The target is a DUF3077 domain-containing protein from Pseudomonas.

Target sequence: MDFGSHELEGDAVFSIKADVGLMEGIGLATGLTEGIHQLVHRLQLAANMGETIRTNELRALAFLVDAANTLNRRAQVALEKWEVQP

Starting minibinder sequence: SRRLRRALLDFLEDNEDVLAQVARFVGDDDPDAGRRIVRRYRSAVRELEAAEDDDDDDDDEVVDVPPDDLERALRSVRRQLRRLLRSFGWSFR

Modelled complex:
Amino acid sequence: MDFGSHELEGDAVFSIKADVGLMEGIGLATGLTEGIHQLVHRLQLAANMGETIRTNELRALAFLVDAANTLNRRAQVALEKWEVQP
Amino acid sequence: SRRLRRALLDFLEDNEDVLAQVARFVGDDDPDAGRRIVRRYRSAVRELEAAEDDDDDDDDEVVDVPPDDLERALRSVRRQLRRLLRSFGWSFR
Repeated sequence: MDFGSHELEGDAVFSIKADVGLMEGIGLATGLTEGIHQLVHRLQLAANMGETIRTNELRALAFLVDAANTLNRRAQVALEKWEVQP
Repeated sequence: SRRLRRALLDFLEDNEDVLAQVARFVGDDDPDAGRRIVRRYRSAVRELEAAEDDDDDDDDEVVDVPPDDLERALRSVRRQLRRLLRSFGWSFR
């Protein structure tokens, strides 16, 4: 009902490799997002303690968010192609 | 913050393989975008490591980010993360 066990229309060649690739991408995005959440929590604690937050620290976080979003967009494209096929 | 910088460096290094996979996924369709991801990774690591060597504001901070401005930035980051998770039907705490 989530990403496994889908009943699929279209090409019967939709293989286990394609499913593994999509689920792997989603898993990577989830892992990055969970790590980013922990880093944001640490950022808030540092700010609450009056520590200086540097631009390069924020830039690194932005990069990590962009990377996770890239995986998410790739998964969305794969799902859209799957849904559009007759 | 030295602790945040270390945590970011550790995270970037611990997830190098994952980030390389992102670059590969993007590069399959757009090689320039894939190379840009690799460059951004390297730049992020170099900037954080260089901050350890150029630590002239460790006790004499020039300007701390005001708490209200920082809270707004953190809310913006959390909104971006929530938007990302919503595309998979997840919720973010």

All structures and binding effects here are computed predictions, not laboratory measurements.

## Candidate 1: D60P

Binder residue D60, in helix 3, makes no lasting contact with the target. What does proline do here?

Result: The modelled interface deteriorates, and the binder cannot be placed reliably. Proline restricts the backbone, but no lost contact explains the setback.

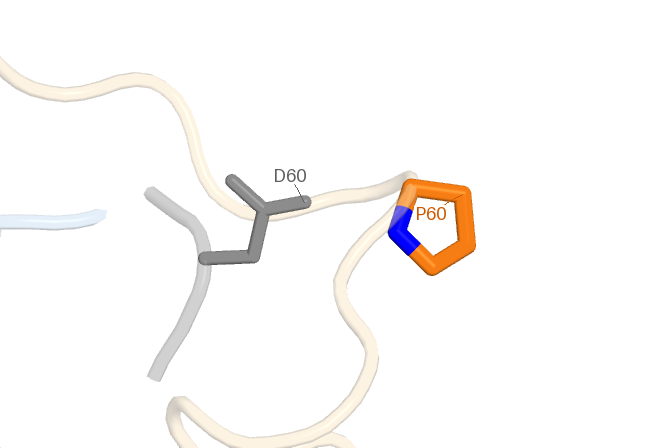
D60P laid onto the parent's pose, with the old side chain gray, the new one orange and no target residue (blue in these close-ups) near enough to draw. These views use one predicted model apiece and draw its polar contacts as dashes; some don't hold up in repeat predictions, and the text doesn't count them.

## Candidate 2: S87R

The binder's S87, in helix 3, only grazes target N72. How does the much longer arginine fare?

Result: Predicted affinity rises, and this becomes the parent sequence. R87 rests against target Q76, probably reaching surface that serine is too short to cover.

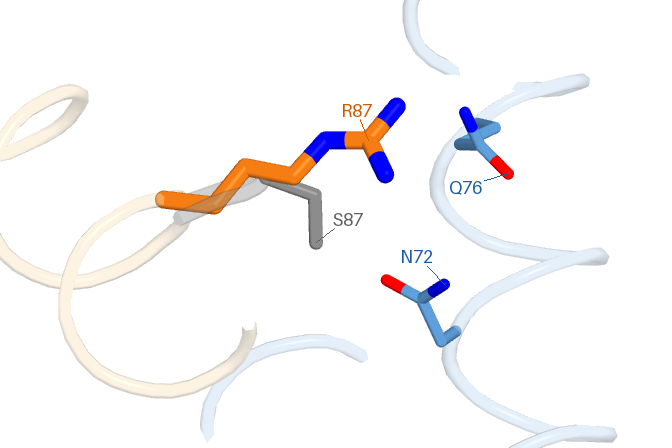
S87R with target N72 and Q76.

## Candidate 3: F25P

In binder helix 1, F25 lies against target G25, L71 and R74. What happens when proline replaces the ring?

Result: The candidate comes out far behind in the prediction, with no dependable binding arrangement. Proline removes a broad nonpolar surface and cannot donate a helical backbone hydrogen bond; either could be responsible.

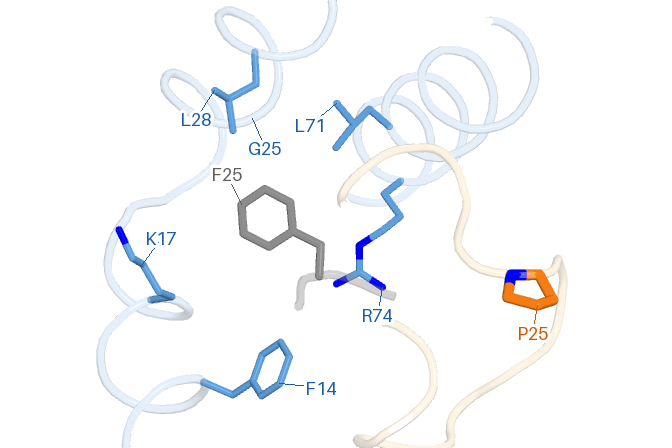
F25P with target F14, K17, G25, L28, L71 and R74.

## Candidate 4: R3K

R3, early in binder helix 1, brushes target M49 and E51. Is lysine an equivalent positive charge?

Result: Predicted affinity falls sharply, and the binder's placement becomes uncertain. Arginine offers more hydrogen-bonding options than lysine, but such light contacts do not explain so large an effect.

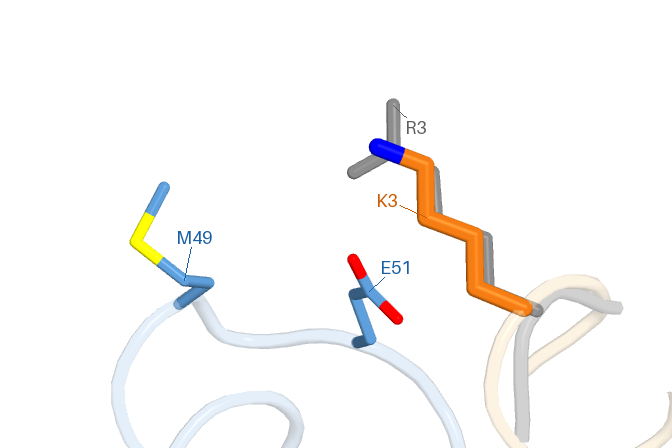
R3K with target M49 and E51.

## Candidate 5: P66A

The binder's P66 sits in helix 3 without consistently touching the target. Does alanine make a difference?

Result: The modelled interface improves, and P66A joins the parent sequence. A66 also stays clear of the target, but binder R78 now meets target T33, and binder L84 meets target L79. Alanine suits helices better than proline and may let this one settle differently.

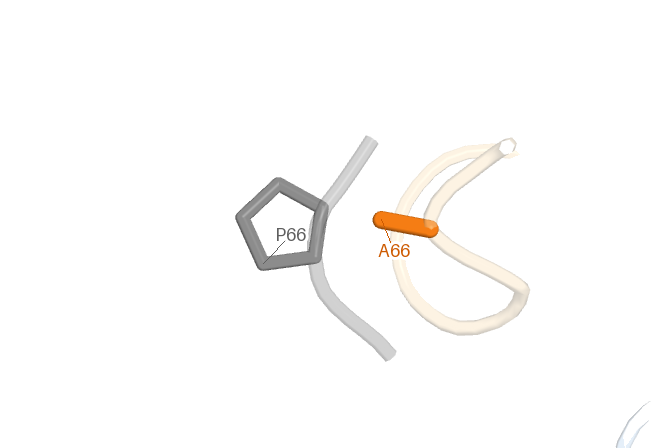
P66A, with no target residue close enough to draw.

## Candidate 6: Y41G

Y41, in binder helix 2, leans on target F63. What follows from removing its side chain?

Result: This is expected to be a much weaker binder. G41 hardly reaches target F63, and binder R5 now sits near the like charge of target R54. Despite a new contact between binder L81 and target T30, the lost aromatic packing and glycine's flexibility probably dominate.

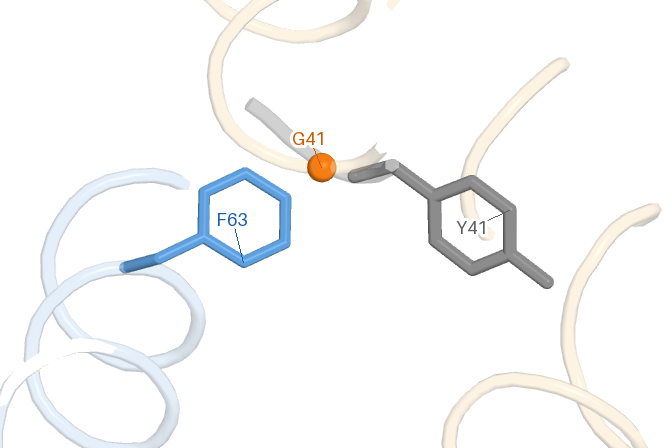
Y41G with target F63.

## Candidate 7: L19Q

The binder's L19, in helix 1, nestles against target L32 and L64. Can glutamine fill the same role?

Result: The modelled interface deteriorates badly, leaving no trustworthy pose. Glutamine is similar in size, but its polar amide would likely find no hydrogen-bond partners between these leucines.

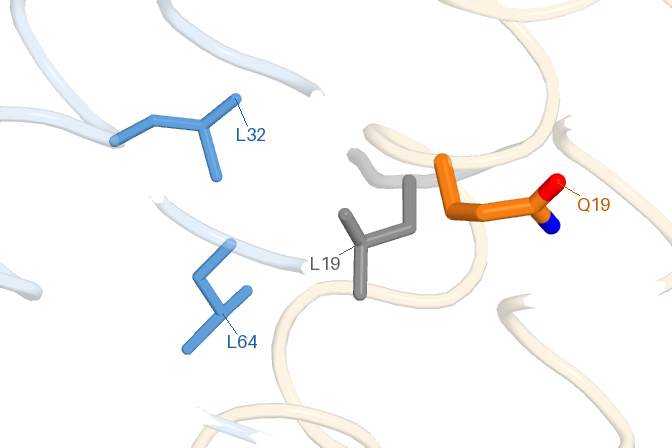
L19Q with target L32 and L64.

## Candidate 8: R93A

R93, the binder's last residue, lies in a loop with no persistent target contact. Does trimming it to alanine matter?

Result: Predicted affinity probably falls, so the parent sequence stays. A93 makes only glancing contact with target E34, and the contacts offer no clear explanation.

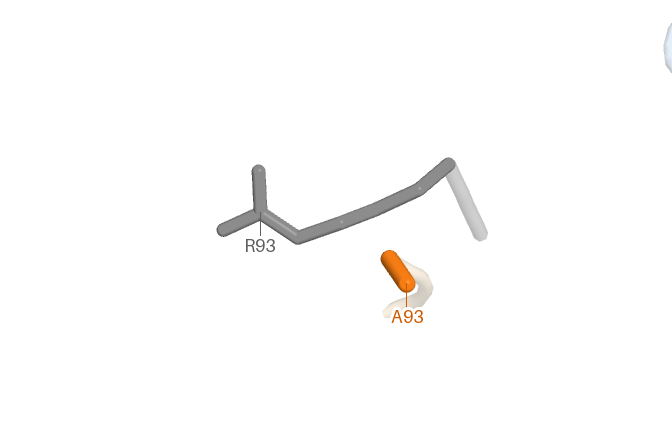
R93A, with no target residue within drawing range.

## Candidate 9: P67V

Binder P67, in helix 3, touches target A47. How does valine compare?

Result: The candidate comes out ahead in the prediction and becomes the parent sequence. V67 sits against target L43, a natural partner for a branched nonpolar side chain. Binder V63, L81 and L84 pick up target I53, T30 and N72, respectively, while the contacts gained with P66A disappear. Removing the proline may therefore help by repositioning the helix.

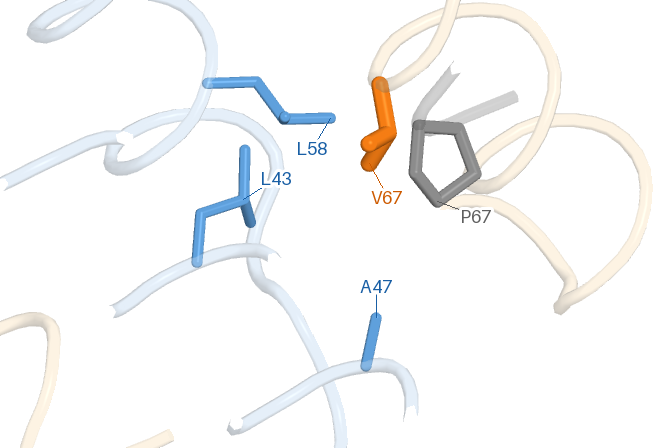
P67V with target L43, A47 and L58.

## Candidate 10: V77M

V77, in binder helix 3, contacts target A68 and N69 and forms a backbone hydrogen bond with target N72. What does the longer methionine change?

Result: Predicted affinity holds steady, and valine stays. M77 keeps both packing partners but loses the hydrogen bond. Binder helix 1 gains some contacts and sheds others, which may cancel out.

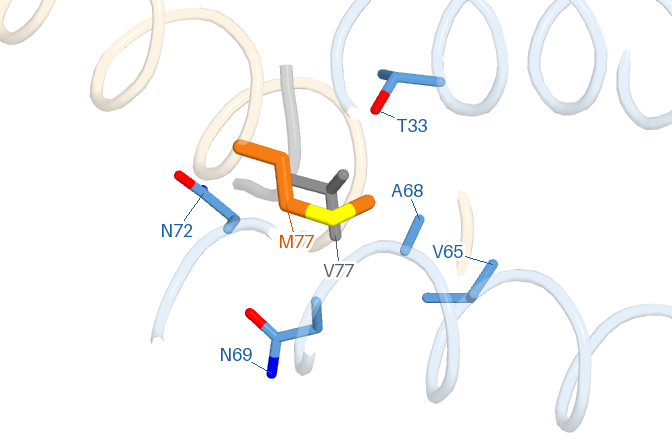
V77M with target T33, V65, A68, N69 and N72.

## Candidate 11: A44L

The small A44 in binder helix 2 faces target A60. What is the effect of leucine's extra bulk?

Result: The prediction is about level, and the mutation is not kept. L44 reaches target R59 and F63 as well as A60, but contacts reshuffle along binder helix 1. There seems to be room for leucine, without a net reward.

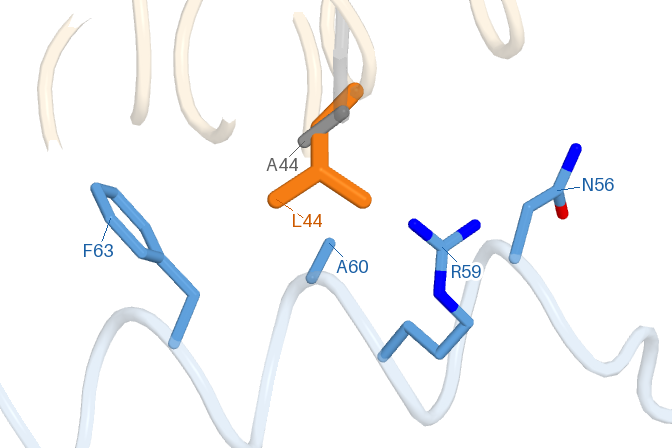
A44L with target N56, R59, A60 and F63.

## Candidate 12: L8K and Y41F

Binder L8, in helix 1, fits among target L39, E57, A60 and L61, while binder Y41 meets target F63. How do lysine and phenylalanine do together?

Result: A much weaker binder is expected, and no reliable pose emerges. Y41F preserves the ring, so burying lysine's charge in a mostly nonpolar site is the likelier cause, though neither mutation is tested alone.

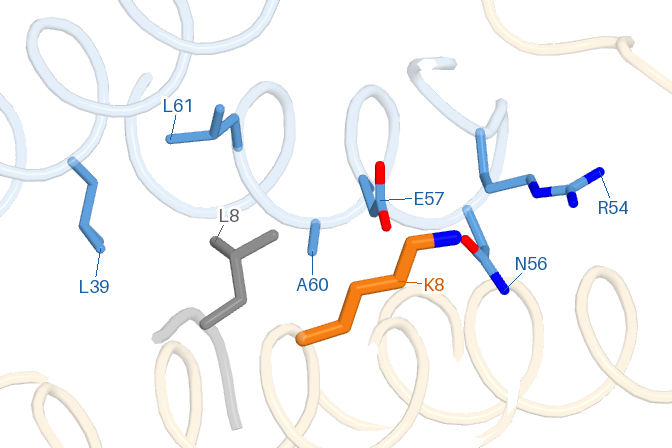
L8K with target L39, R54, N56, E57, A60 and L61.

## Candidate 13: S1R and E71D

At the binder's N terminus, S1 hydrogen-bonds to target E51 and, through its backbone, to target T52 and E57. Binder E71, in helix 3, hydrogen-bonds to target Q44. What happens when the first grows and the second shortens?

Result: The pair comes out behind in the prediction. R1 holds no lasting contact, and D71 only skims target V40 and Q44. The missing hydrogen bonds are a plausible cause, but the two effects cannot be separated.

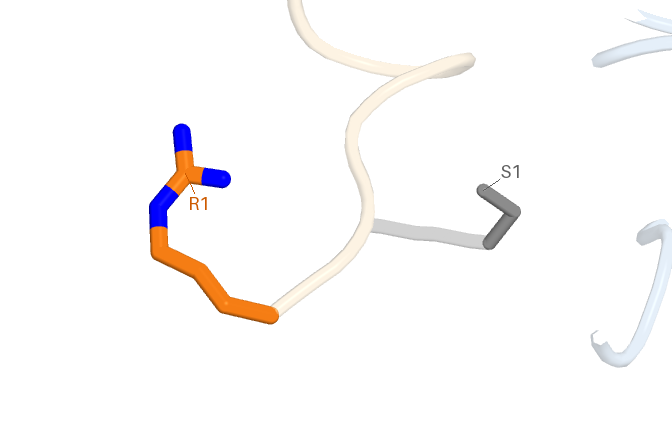
S1R, with no target residue near enough to show.

## Candidate 14: E71V and L74E

In binder helix 3, E71 has its hydrogen bond to target Q44, and L74 lies against target I36, H37 and V40. What if the acidic and nonpolar positions trade character?

Result: The modelled interface improves, and both mutations enter the parent sequence. V71 rests on target Q44, while E74 hydrogen-bonds to target H37 and still touches H37 and V40. Binder L84 also exchanges target N72 for I26, and binder L81 leaves target T30. Glutamate may suit this mixed surface by combining a short nonpolar stem with a polar tip, but the credit belongs to the pair.

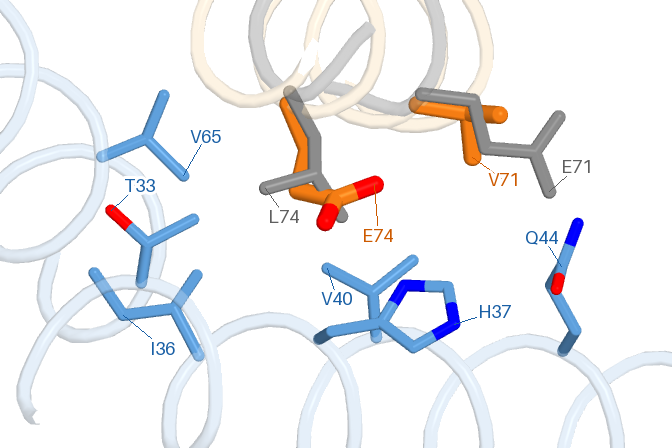
L74E and E71V with target T33, I36, H37, V40, Q44 and V65.

## Candidate 15: V77L

Binder V77 still touches target A68 and N69, with a backbone hydrogen bond to target N72. How does leucine perform here?

Result: The modelled interface is about as good as before, so valine remains. L77 adds target T33 but loses the hydrogen bond, and binder L4 loses target I53. As with methionine, extra size appears to be tolerated without helping.

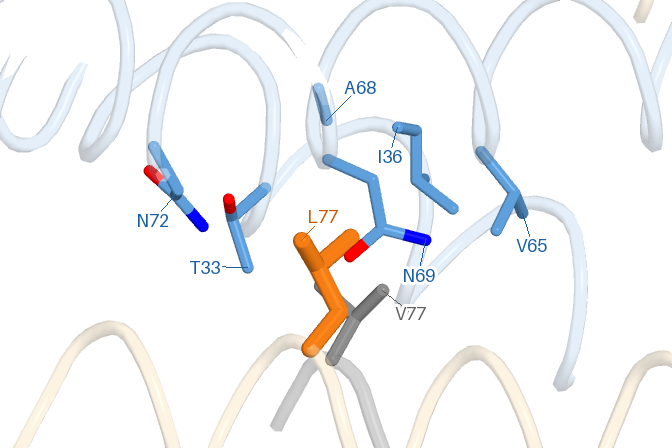
V77L with target T33, I36, V65, A68, N69 and N72.

## Candidate 16: E61P

E61, in binder helix 3, has no regular partner on the target. What comes of a proline at this position?

Result: Predicted affinity is essentially unchanged, and the parent sequence stands. P61 brushes target T52 and I53, while binder E47 loses its backbone hydrogen bond to target N56. Proline may be tolerated because it sits near the start of the helix.

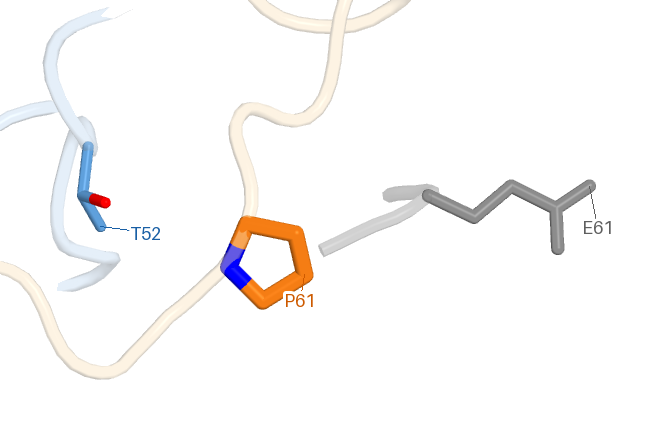
E61P with target T52.

## Candidate 17: R87N and F88M

Binder R87 now touches target L79 and forms salt bridges with target E80 and E83. Its neighbor F88 covers target L22, M23 and I26. How do asparagine and methionine compare?

Result: The candidate finishes roughly even in the prediction and is not carried forward. N87 only grazes target Q76, L79 and E83, while M88 lies against target I26 and L79. The salt bridges seem dispensable in this pairing, perhaps because exposed charge pairs add little or because methionine compensates.

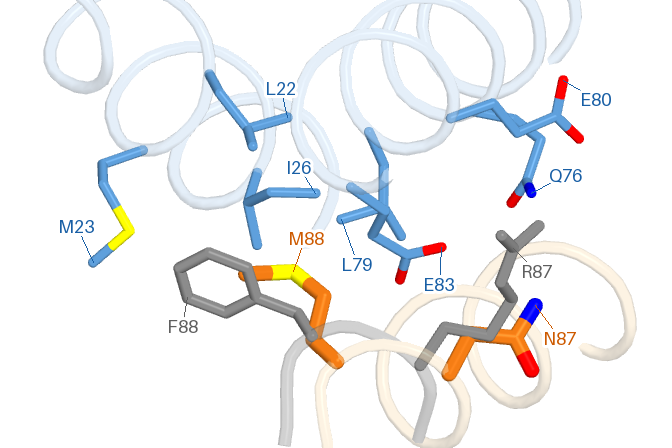
F88M and R87N with target L22, M23, I26, Q76, L79, E80 and E83.

## Candidate 18: D60P

Binder D60 still makes no lasting target contact. What does proline do in the current parent sequence?

Result: Predicted affinity stays about the same, and aspartate is retained. P60 has no regular target partner either. The same mutation lowered predicted affinity in the starting design, so its effect seems to depend on the surrounding sequence, possibly on the prolines since removed from positions 66 and 67.

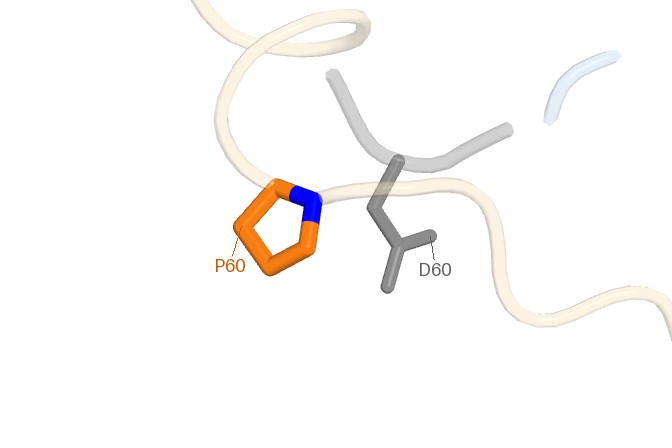
D60P, with no target residue close enough to draw.

## What the predictions favor

The best design is candidate 14, which carries S87R, P66A, P67V, E71V and L74E. It comes out far ahead of the starting design in the prediction, with a confidently modelled interface.

Final sequence: SRRLRRALLDFLEDNEDVLAQVARFVGDDDPDAGRRIVRRYRSAVRELEAAEDDDDDDDDEVVDVAVDDLVRAERSVRRQLRRLLRRFGWSFR

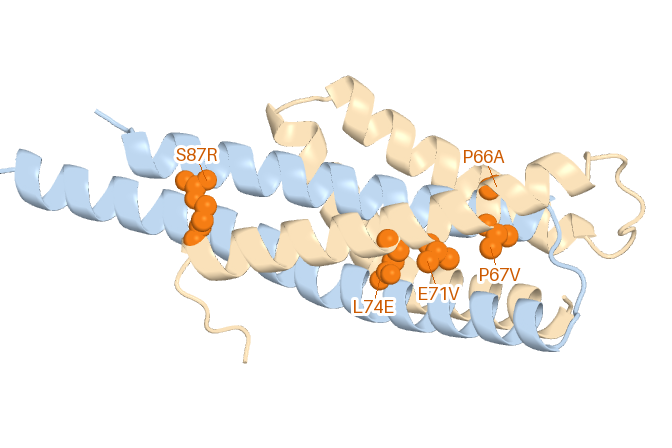
The final complex, with the target pale blue, the binder pale orange and the side chains that differ from the start as orange spheres.

The predictions favor nonpolar side chains against the target's helices. Binder L8 meets target L39 and L61, binder L19 meets target L32 and L64, and the binder's aromatic F25 and Y41 cover target L71 and F63, respectively. Avoid polar or charged replacements at the two leucines, and proline or glycine in place of the rings.

At the binder's N terminus, the models favor keeping S1 and R3, which in the final design form a hydrogen bond and a salt bridge with target E51. Even lysine is a poor substitute at position 3.

All the retained mutations lie in binder helix 3. There the predictions prefer alanine and valine to proline at 66 and 67, and V71 together with E74 opposite target Q44 and H37. Arginine beats serine at 87, though asparagine does about as well when paired with M88. Extra bulk at binder positions 44 and 77 brings no predicted gain.